# Fitting a minibinder to gamma-glutamylcyclotransferase

A surface that mixes acids, bases and aromatic rings poses an awkward chemical problem. A binder has to cover the rings, yet any charge it buries along the way gives up water and needs a partner in return. The site considered here, on a gamma-glutamylcyclotransferase from Bacillota, presented that mixture to a 78-residue minibinder. All structures and binding changes were computed, and none was measured in the lab.

Target sequence: MYYIAYGSNLNKEEMRNRCNDAKFVSLARLEDYTLTYRGNPGRAYLTVDKKKGDFVRVAVWDVSESDKKSLDEYEDYPYLYNCFEEKVSLENNKTITGFIYQMYDHFPICKPSDSYMERCKQGYRDMGWDDSILDF

Starting binder: AGEDANETPEDKAFIEEFKALLAEYFDLKAQGDEDGALEVAIKAIQKYNEYDGQSEKAFRLFIALVYPDPELYEIAYN

Predicted starting complex, target first:
């Protein structure tokens, strides 16, 4: 099954350790979303919010049902993050449908820890992206 | 979310107990039992206030309980 990652699970080492069966499929774009940090001050985490005309850089992983259970536990699903299916766009205008975690919008926008930020920045570098995109 | 640091056996025991209360709370809410849900939520908040650990997972579960409901947020911080 396809998993859409945009945060700490872009980090290839973390994803390998967290999801034993995961295989990288492709880079993609989550259209009409923007990145946001939500949670509690100094303990916020990445999420995606709807924003027409914006996009989020994502990785698509092929994961097992066992990996899905590990992801649910990592994301504190269904309490901290919700999970639903969404479409992402590949470079060739093809789409992939996968599951994505989104934090509920009743958690306020605030700053993450430095350590969480660095983990996500390593994920961006692993995918060949400019990690300064996360400095917002 | 964030990866949990080294959790003690005490942290794991608390997390398991708190998750059970959290699941009960949301089940009662889904049934429309607002009084029962509130009673469970107050118990969960009291358990968290007595918890002496530093687990990030415990914290994330706590904010998942109280942030959705302004009354619970008020009870938690008063």
């Amino acid at each position: 099954m396809y998993y859409i990652a945009y945060g700490s699970n872009l980090n290839k080492e973390e994803m390998r350790n967290r999801c034993n069966d995961a295989k990288f499929v492709s880079l993609a774009r989550l259209e009409d979303y923007t990145l946001t940090y939500r949670g509690n001050p100094g303990r916020a985490y990445l999420t995606v919010d709807k924003k027409k005309g914006d996009f989020v850089r994502v990785a698509v992983w092929d994961v097992s049902e066992s990996d899905k259970k590990s992801l649910d536990e990592y994301e504190d699903y269904p309490y901290l993050y919700n999970c639903f299916e969404e479409k992402v766009s590949l470079e060739n205008n093809k789409t992939i449908t996968g599951f994505i975690y989104q934090m509920y919008d009743h958690f306020p926008i605030c700053k993450p820890s430095d350590s969480y930020m660095e983990r996500c920045k390593q994920g961006y570098r692993d995918m060949g992206w400019d990690d300064s995109i996360l400095d917002f | 979310a964030g990866e949990d640091a080294n959790e003690t056996p005490e942290d794991k025991a608390f997390i398991e107990e708190f998750k059970a209360l959290l699941a009960e709370y949301f089940d009662l809410k889904a049934q429309g039992d607002e009084d029962g849900a509130l009673e469970v939520a107050i118990k969960a908040i009291q358990k968290y206030n007595e918890y002496d650990g530093q687990s990030e997972k415990a914290f994330r579960l706590f904010i998942a309980l109280v942030y959705p409901d302004p009354e619970l947020y008020e009870i938690a911080y008063n």

In the starting model, the binder's third helix lay across the site, meeting the target's acidic E73 and D76, basic R43, polar N40, and aromatic Y45, Y79 and F107. The first helix reached target E73 and Y79, while the N-terminal loop rested against target Y45. A script chose the substitutions, building each candidate from the best design so far, called the incumbent. Every substitution refers to the binder.

Candidate 1. Think of K57H with F59H as a predicted downgrade to binding. On the third helix, K57 had formed salt bridges with target E73 and D76 and a hydrogen bond to the E73 backbone. The shorter, mostly neutral histidine only hydrogen-bonded to D76. H59 kept phenylalanine's packing against target N40 and R43 and added a hydrogen bond to R43, although binder E56 lost its salt bridge there. Losing lysine's charge was a plausible cause, and the starting design stayed.

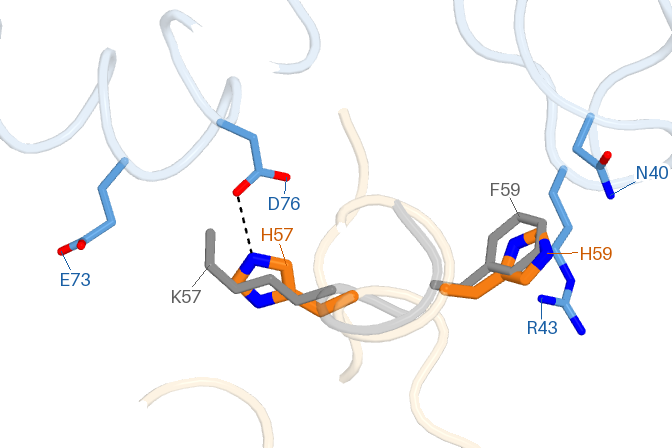
F59H and K57H near target N40, R43, E73 and D76, with old side chains gray, new ones orange and target residues blue. Each close-up shows one of several predicted models, with close polar atoms joined by dashes; the text counts only contacts that most of the models share.

Candidate 2. The variant carrying A1P and F59H was predicted to associate more readily than the incumbent. At the N-terminus, alanine had packed against target Y45 alone, whereas proline's ring also reached target E75, L80 and Y81, keeping the backbone hydrogen bond to Y74 but not to E75. H59 again hydrogen-bonded to target R43. Either the fuller packing or the polar contact could have helped, and both substitutions were carried forward.

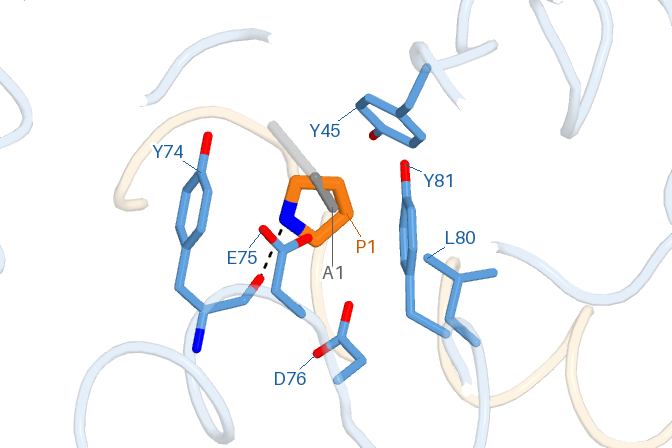
A1P among target Y45, Y74, E75, L80 and Y81.

Candidate 3. Once E3K and R60A were in the sequence, predicted affinity was far lower. E3, in the N-terminal loop, had only grazed target R119, but R60 on the third helix had lain against target Y45 and L80 while pairing with D76. Alanine offered neither that reach nor that charge, making it the likelier culprit. The new complex could not be modelled reliably.

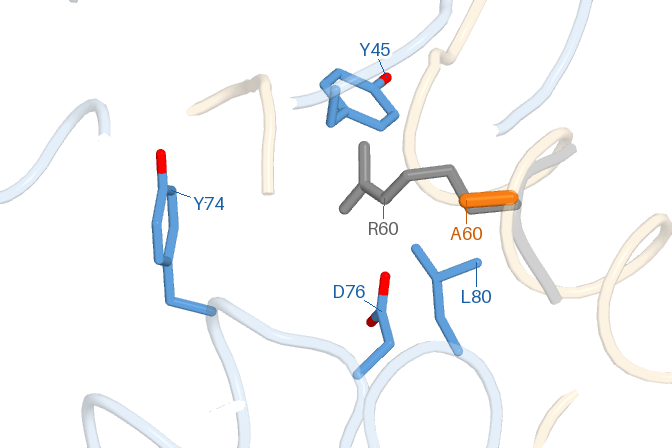
R60A beside target Y45, Y74, D76 and L80.

Candidate 4. R60L with A64I appeared to impair modelled binding severely. Leucine still touched target Y45 and L80 but could not form a salt bridge with D76. One helical turn along, I64 extended alanine's contact with target Y79 to D76 and L80, and binder K57 lost its hold on target E73. The extra hydrocarbon may have crowded an acid that had just lost a charged partner.

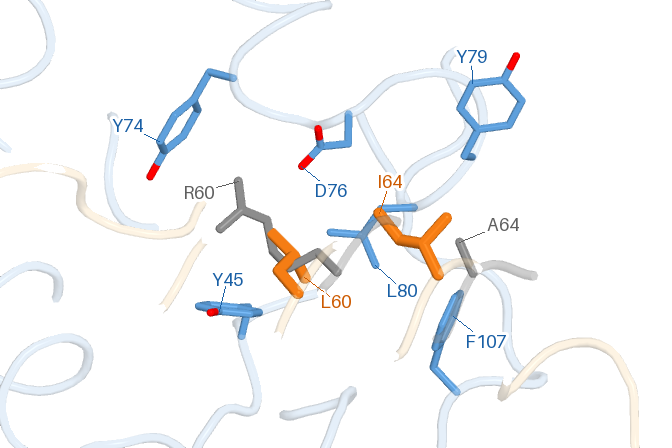
R60L and A64I with target Y45, D76, Y79 and L80.

Candidate 5. For P1V with L61I, the computed call was much worse. Valine retained contact with target Y45, L80 and Y81 and a backbone hydrogen bond with Y74, but no longer touched E75. On the third helix, I61 met target Y79 as leucine had, while neighboring R60 lost packing against target D76 and L80. Branching close to the backbone might have disturbed the fit, but these modest shifts did not explain so large a drop.

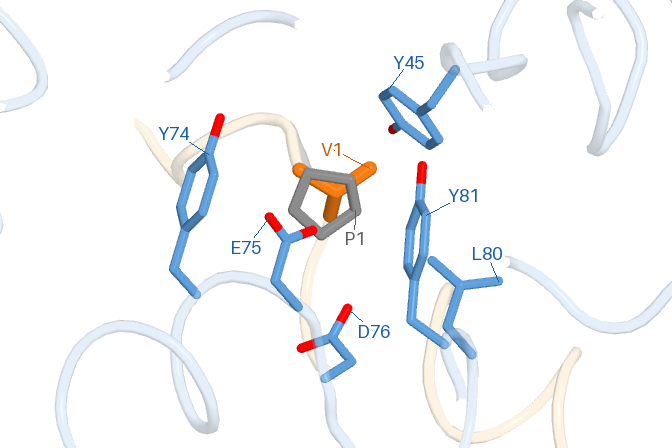
P1V near target Y45, Y74, E75, L80 and Y81.

Candidate 6. G2E amounted to a downgrade in predicted binding. The loop glycine had brushed target Y45, Y74 and R119. Glutamate packed against Y45, and binder P1 gained contacts with target Y74 and R119, so the contacts alone gave no reason for the loss. Perhaps the loop needed glycine's backbone freedom.

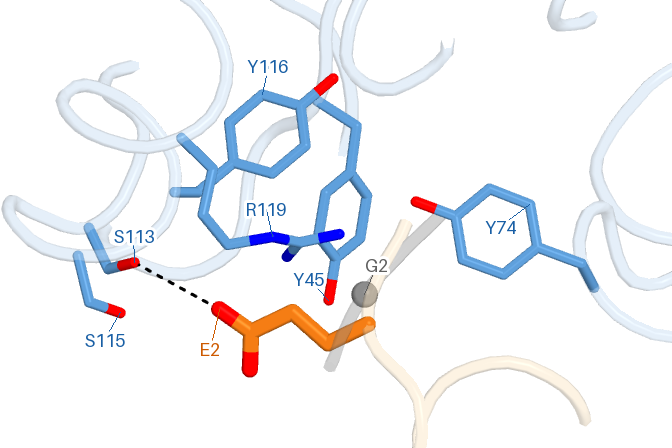
G2E alongside target Y45, Y74, S115, Y116 and R119.

Candidate 7. With E56V and Y67N, the binder was expected to associate far less readily than the incumbent. Both sat on the third helix, where E56 had only skimmed target Y45, while Y67 had hydrogen-bonded to target N40 and rested on F107 and P108. No dependable pose emerged, but asparagine was probably too small to replace a ring that served polar and nonpolar partners at once.

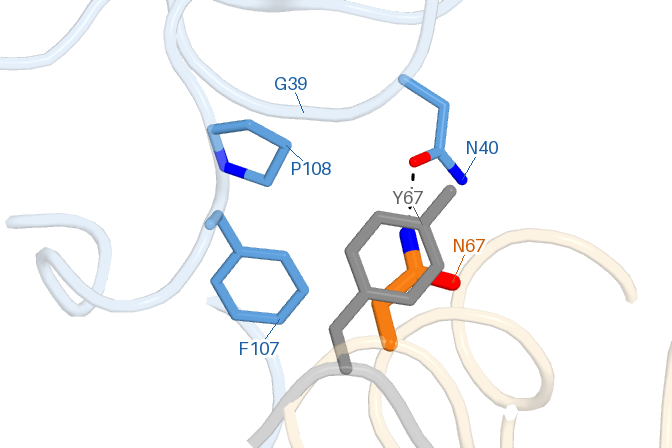
Y67N with target G39, N40, F107 and P108.

Candidate 8. Once D35E was in place, computed affinity was essentially unchanged. Neither acid made lasting contact with the target from this second-helix position, so an extra methylene presumably had little to act on. Binder R60 lost its packing against target D76, though not its salt bridge, at no evident cost. The incumbent kept D35.

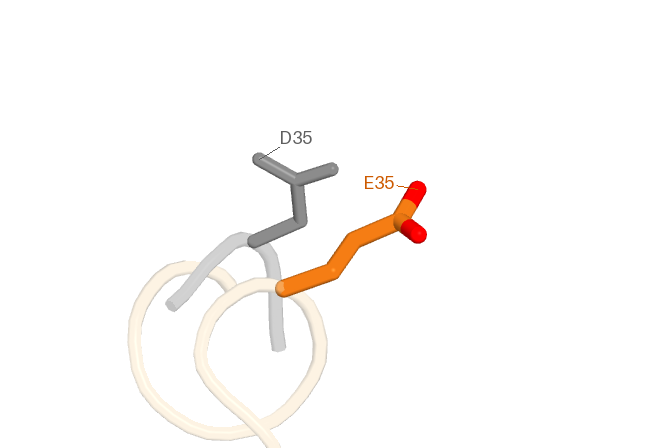
D35E, with no target residue close enough to be drawn.

Candidate 9. P1L with R60I appeared to weaken predicted binding greatly. The pair removed the compact ring nestled against target Y45, E75, L80 and Y81, along with the arginine that paired with target D76. Nonpolar bulk seemed a poor substitute for that shape and charge, though the binder's placement was too uncertain to show what either new side chain did.

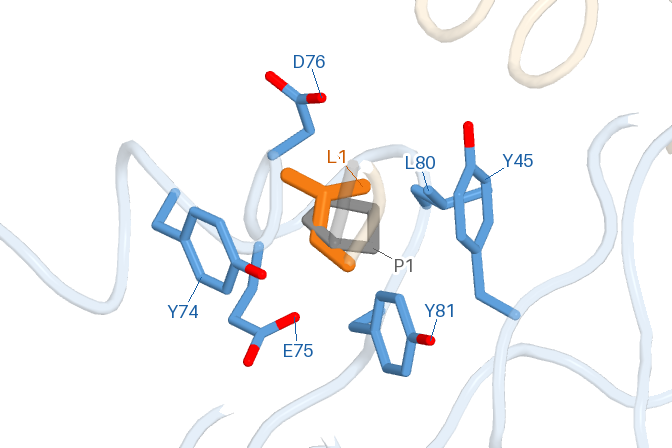
P1L beside target Y45, E75, D76, L80 and Y81.

Candidate 10. On P1Q with I63H, the prediction came back far worse. Glutamine gave up proline's packing and only brushed target Y74 and R119. On the third helix, H63 exchanged isoleucine's contact with target F107 for packing and a hydrogen bond at target N40, while binder H59 lost hold of N40 and R43. The polar replacements may have loosened separate nonpolar footholds at once.

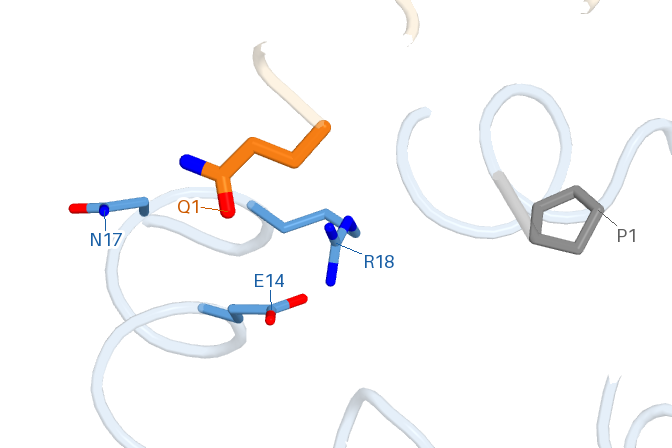
P1Q, with the old binder laid onto the new pose and target E14, N17 and R18 drawn.

Candidate 11. Think of R60K as a large downgrade to modelled binding. Lysine preserved the salt bridge with target D76 and the packing on Y45 and L80, but no longer packed against D76. Binder L61 also left target Y79, while new hydrogen bonds formed elsewhere. Those changes hardly accounted for the size of the loss. Because this substitution came alone, it suggested that arginine's length or flat, forked head mattered beyond its charge.

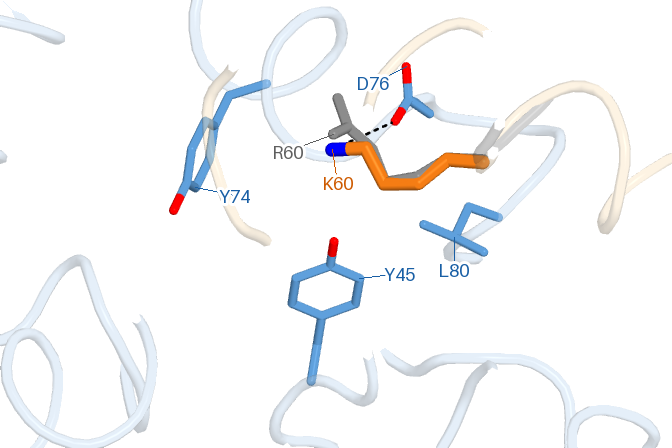
R60K among target Y45, Y74, D76 and L80.

Candidate 12. The F26E and L61V variant was predicted to associate much less readily than the incumbent. F26 from the first helix and L61 from the third had both leaned on target Y79. Putting an acid and a shorter side chain there probably stripped the ring of nonpolar cover, although there was no trustworthy model of the complex to confirm it.

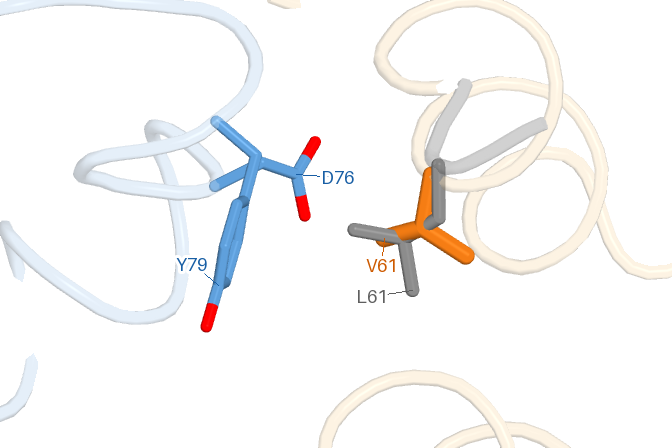
L61V next to target D76 and Y79.

Candidate 13. Once G2N and Y67R were introduced, expected affinity fell sharply. G2 had made only glancing contacts, whereas Y67 had spanned target N40, F107 and P108. Arginine could donate hydrogen bonds but lacked tyrosine's broad aromatic face, and asparagine may have restricted the loop. With the new pose unresolved, both explanations remained open.

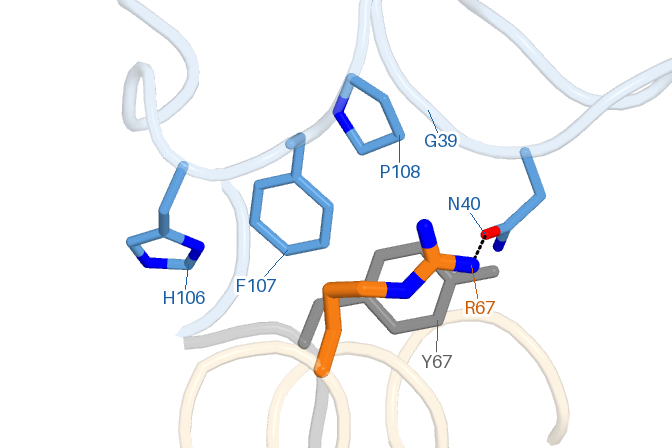
Y67R near target N40, H106, F107 and P108.

Candidate 14. K47L with P68S appeared to improve predicted binding. Position 47, on the second helix, had no stable target contact before or after. On the third helix, serine only grazed target H106, where proline had packed. Binder I63 gained contact with target N40, and binder L61 lost target Y79. The contacts offered no clear explanation, though a subtle resettling of the helices was possible. Both substitutions joined the incumbent.

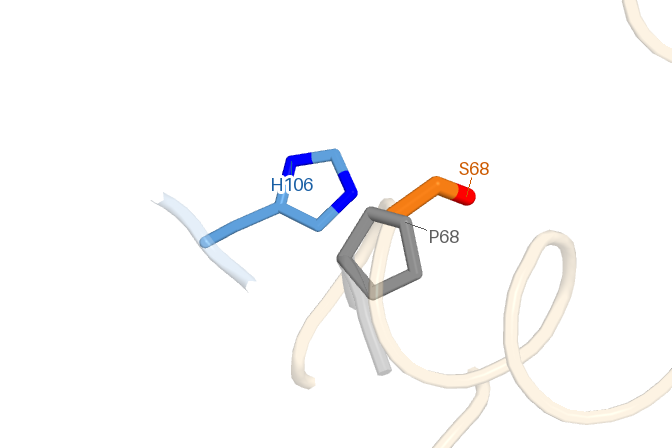
P68S beside target H106.

Candidate 15. For E56D with I63E, the computed call was no real difference. D56 kept the salt bridge to target R43 that E56 made in this incumbent. E63 gave up target F107 but hydrogen-bonded to N40 and paired with R43, as binder H59 lost its own hydrogen bond to that arginine. Gains and losses may have cancelled, and neither substitution was kept.

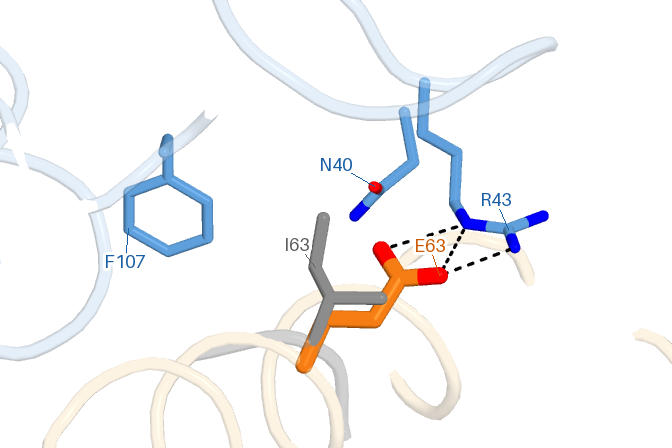
I63E with target N40, R43 and F107.

Candidate 16. K19E with E56R amounted to a steep downgrade in predicted binding. Each reversed a charge in a salt bridge: K19 on the first helix had paired with target E73, and E56 with target R43. Afterwards E19 had no lasting partner, R56 merely brushed target S115, and binder K57 also lost its bridge to E73. Repulsion between like charges was the natural inference, though neither reversal was tested alone.

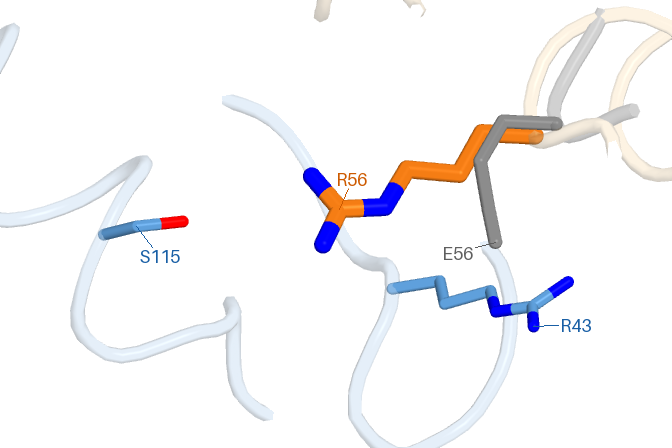
E56R near target R43 and S115.

Candidate 17. The H59E variant was predicted to associate more readily than the incumbent. Histidine had packed against target N40 and R43 and hydrogen-bonded to the latter. Glutamate instead formed a salt bridge with R43 and a hydrogen bond with N40, while binder E56 gained packing on the same arginine. A carboxylate seemed well matched to this positive, donor-rich corner, and E59 was carried forward.

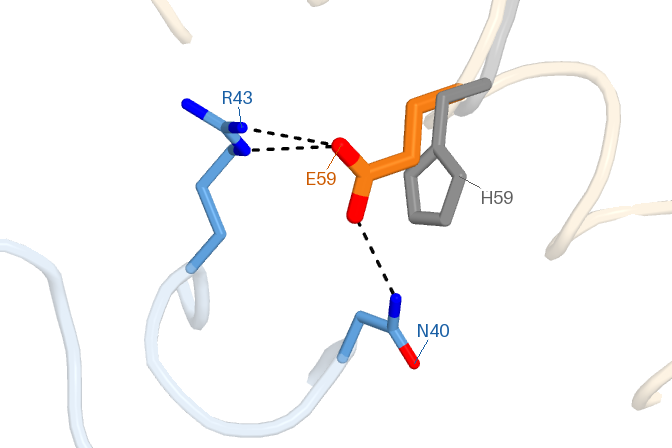
H59E alongside target N40 and R43.

Candidate 18. Once P1A and E59F had restored the starting residues at those positions, modelled affinity was lower. Alanine made backbone hydrogen bonds to target Y74 and E75 but packed only against Y81. Phenylalanine lay against target N40 and R43 without glutamate's hydrogen bond or salt bridge. Either loss could have contributed, and the incumbent stood.

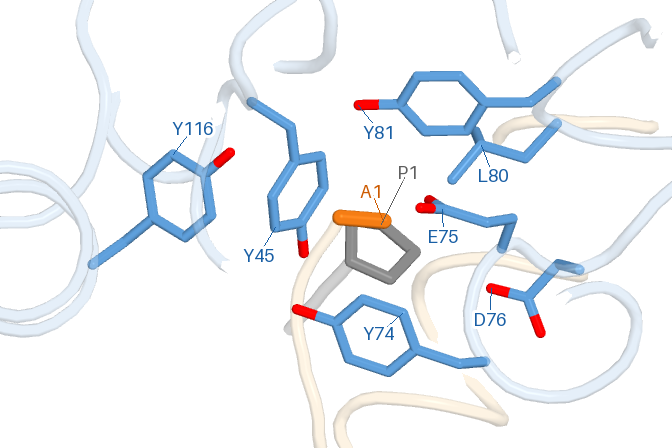
P1A among target Y45, Y74, E75, L80 and Y81.

The best design overall was candidate 17, which differed from the start by A1P, K47L, F59E and P68S. Its predicted binding was far better than the starting binder's, and its interface was modelled with confidence.

Final binder: PGEDANETPEDKAFIEEFKALLAEYFDLKAQGDEDGALEVAIKAIQLYNEYDGQSEKAERLFIALVYSDPELYEIAYN

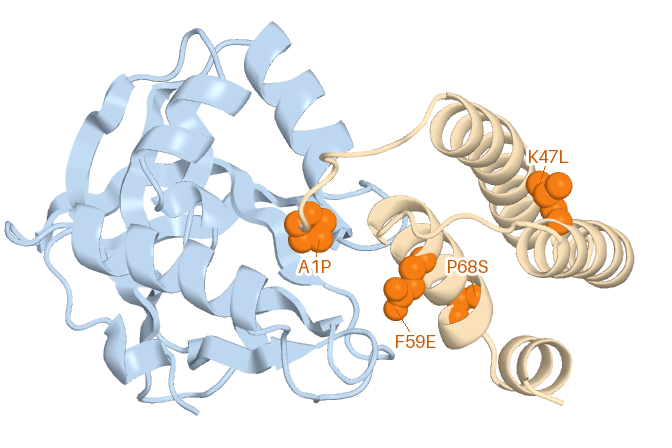
The final complex, with the target pale blue, the binder pale orange and side chains that differ from the start as orange spheres.

For this target, the predictions favored a third helix with charges opposite to those it faced: acids at binder positions 56 and 59 for target R43, and K57 and R60 for target D76, with binder K19 and K57 meeting target E73. The cleanest evidence came from single substitutions, in which glutamate beat histidine at 59, arginine far outperformed lysine at 60, and glycine beat glutamate at 2.

Around those charges, the favored design placed a compact proline at position 1 against target Y45, L80 and Y81, nonpolar L22, F26 and A64 against target Y79, and a tyrosine at 67 across target N40, F107 and P108. Binder position 63 held isoleucine but tolerated glutamate alongside E56D, while K47L and P68S were tested only together. The predictions argued against reversing paired charges, replacing binder R60, or giving up the rings at binder positions 1, 26 and 67, although the evidence on the reversals and the rings came entirely from combined substitutions.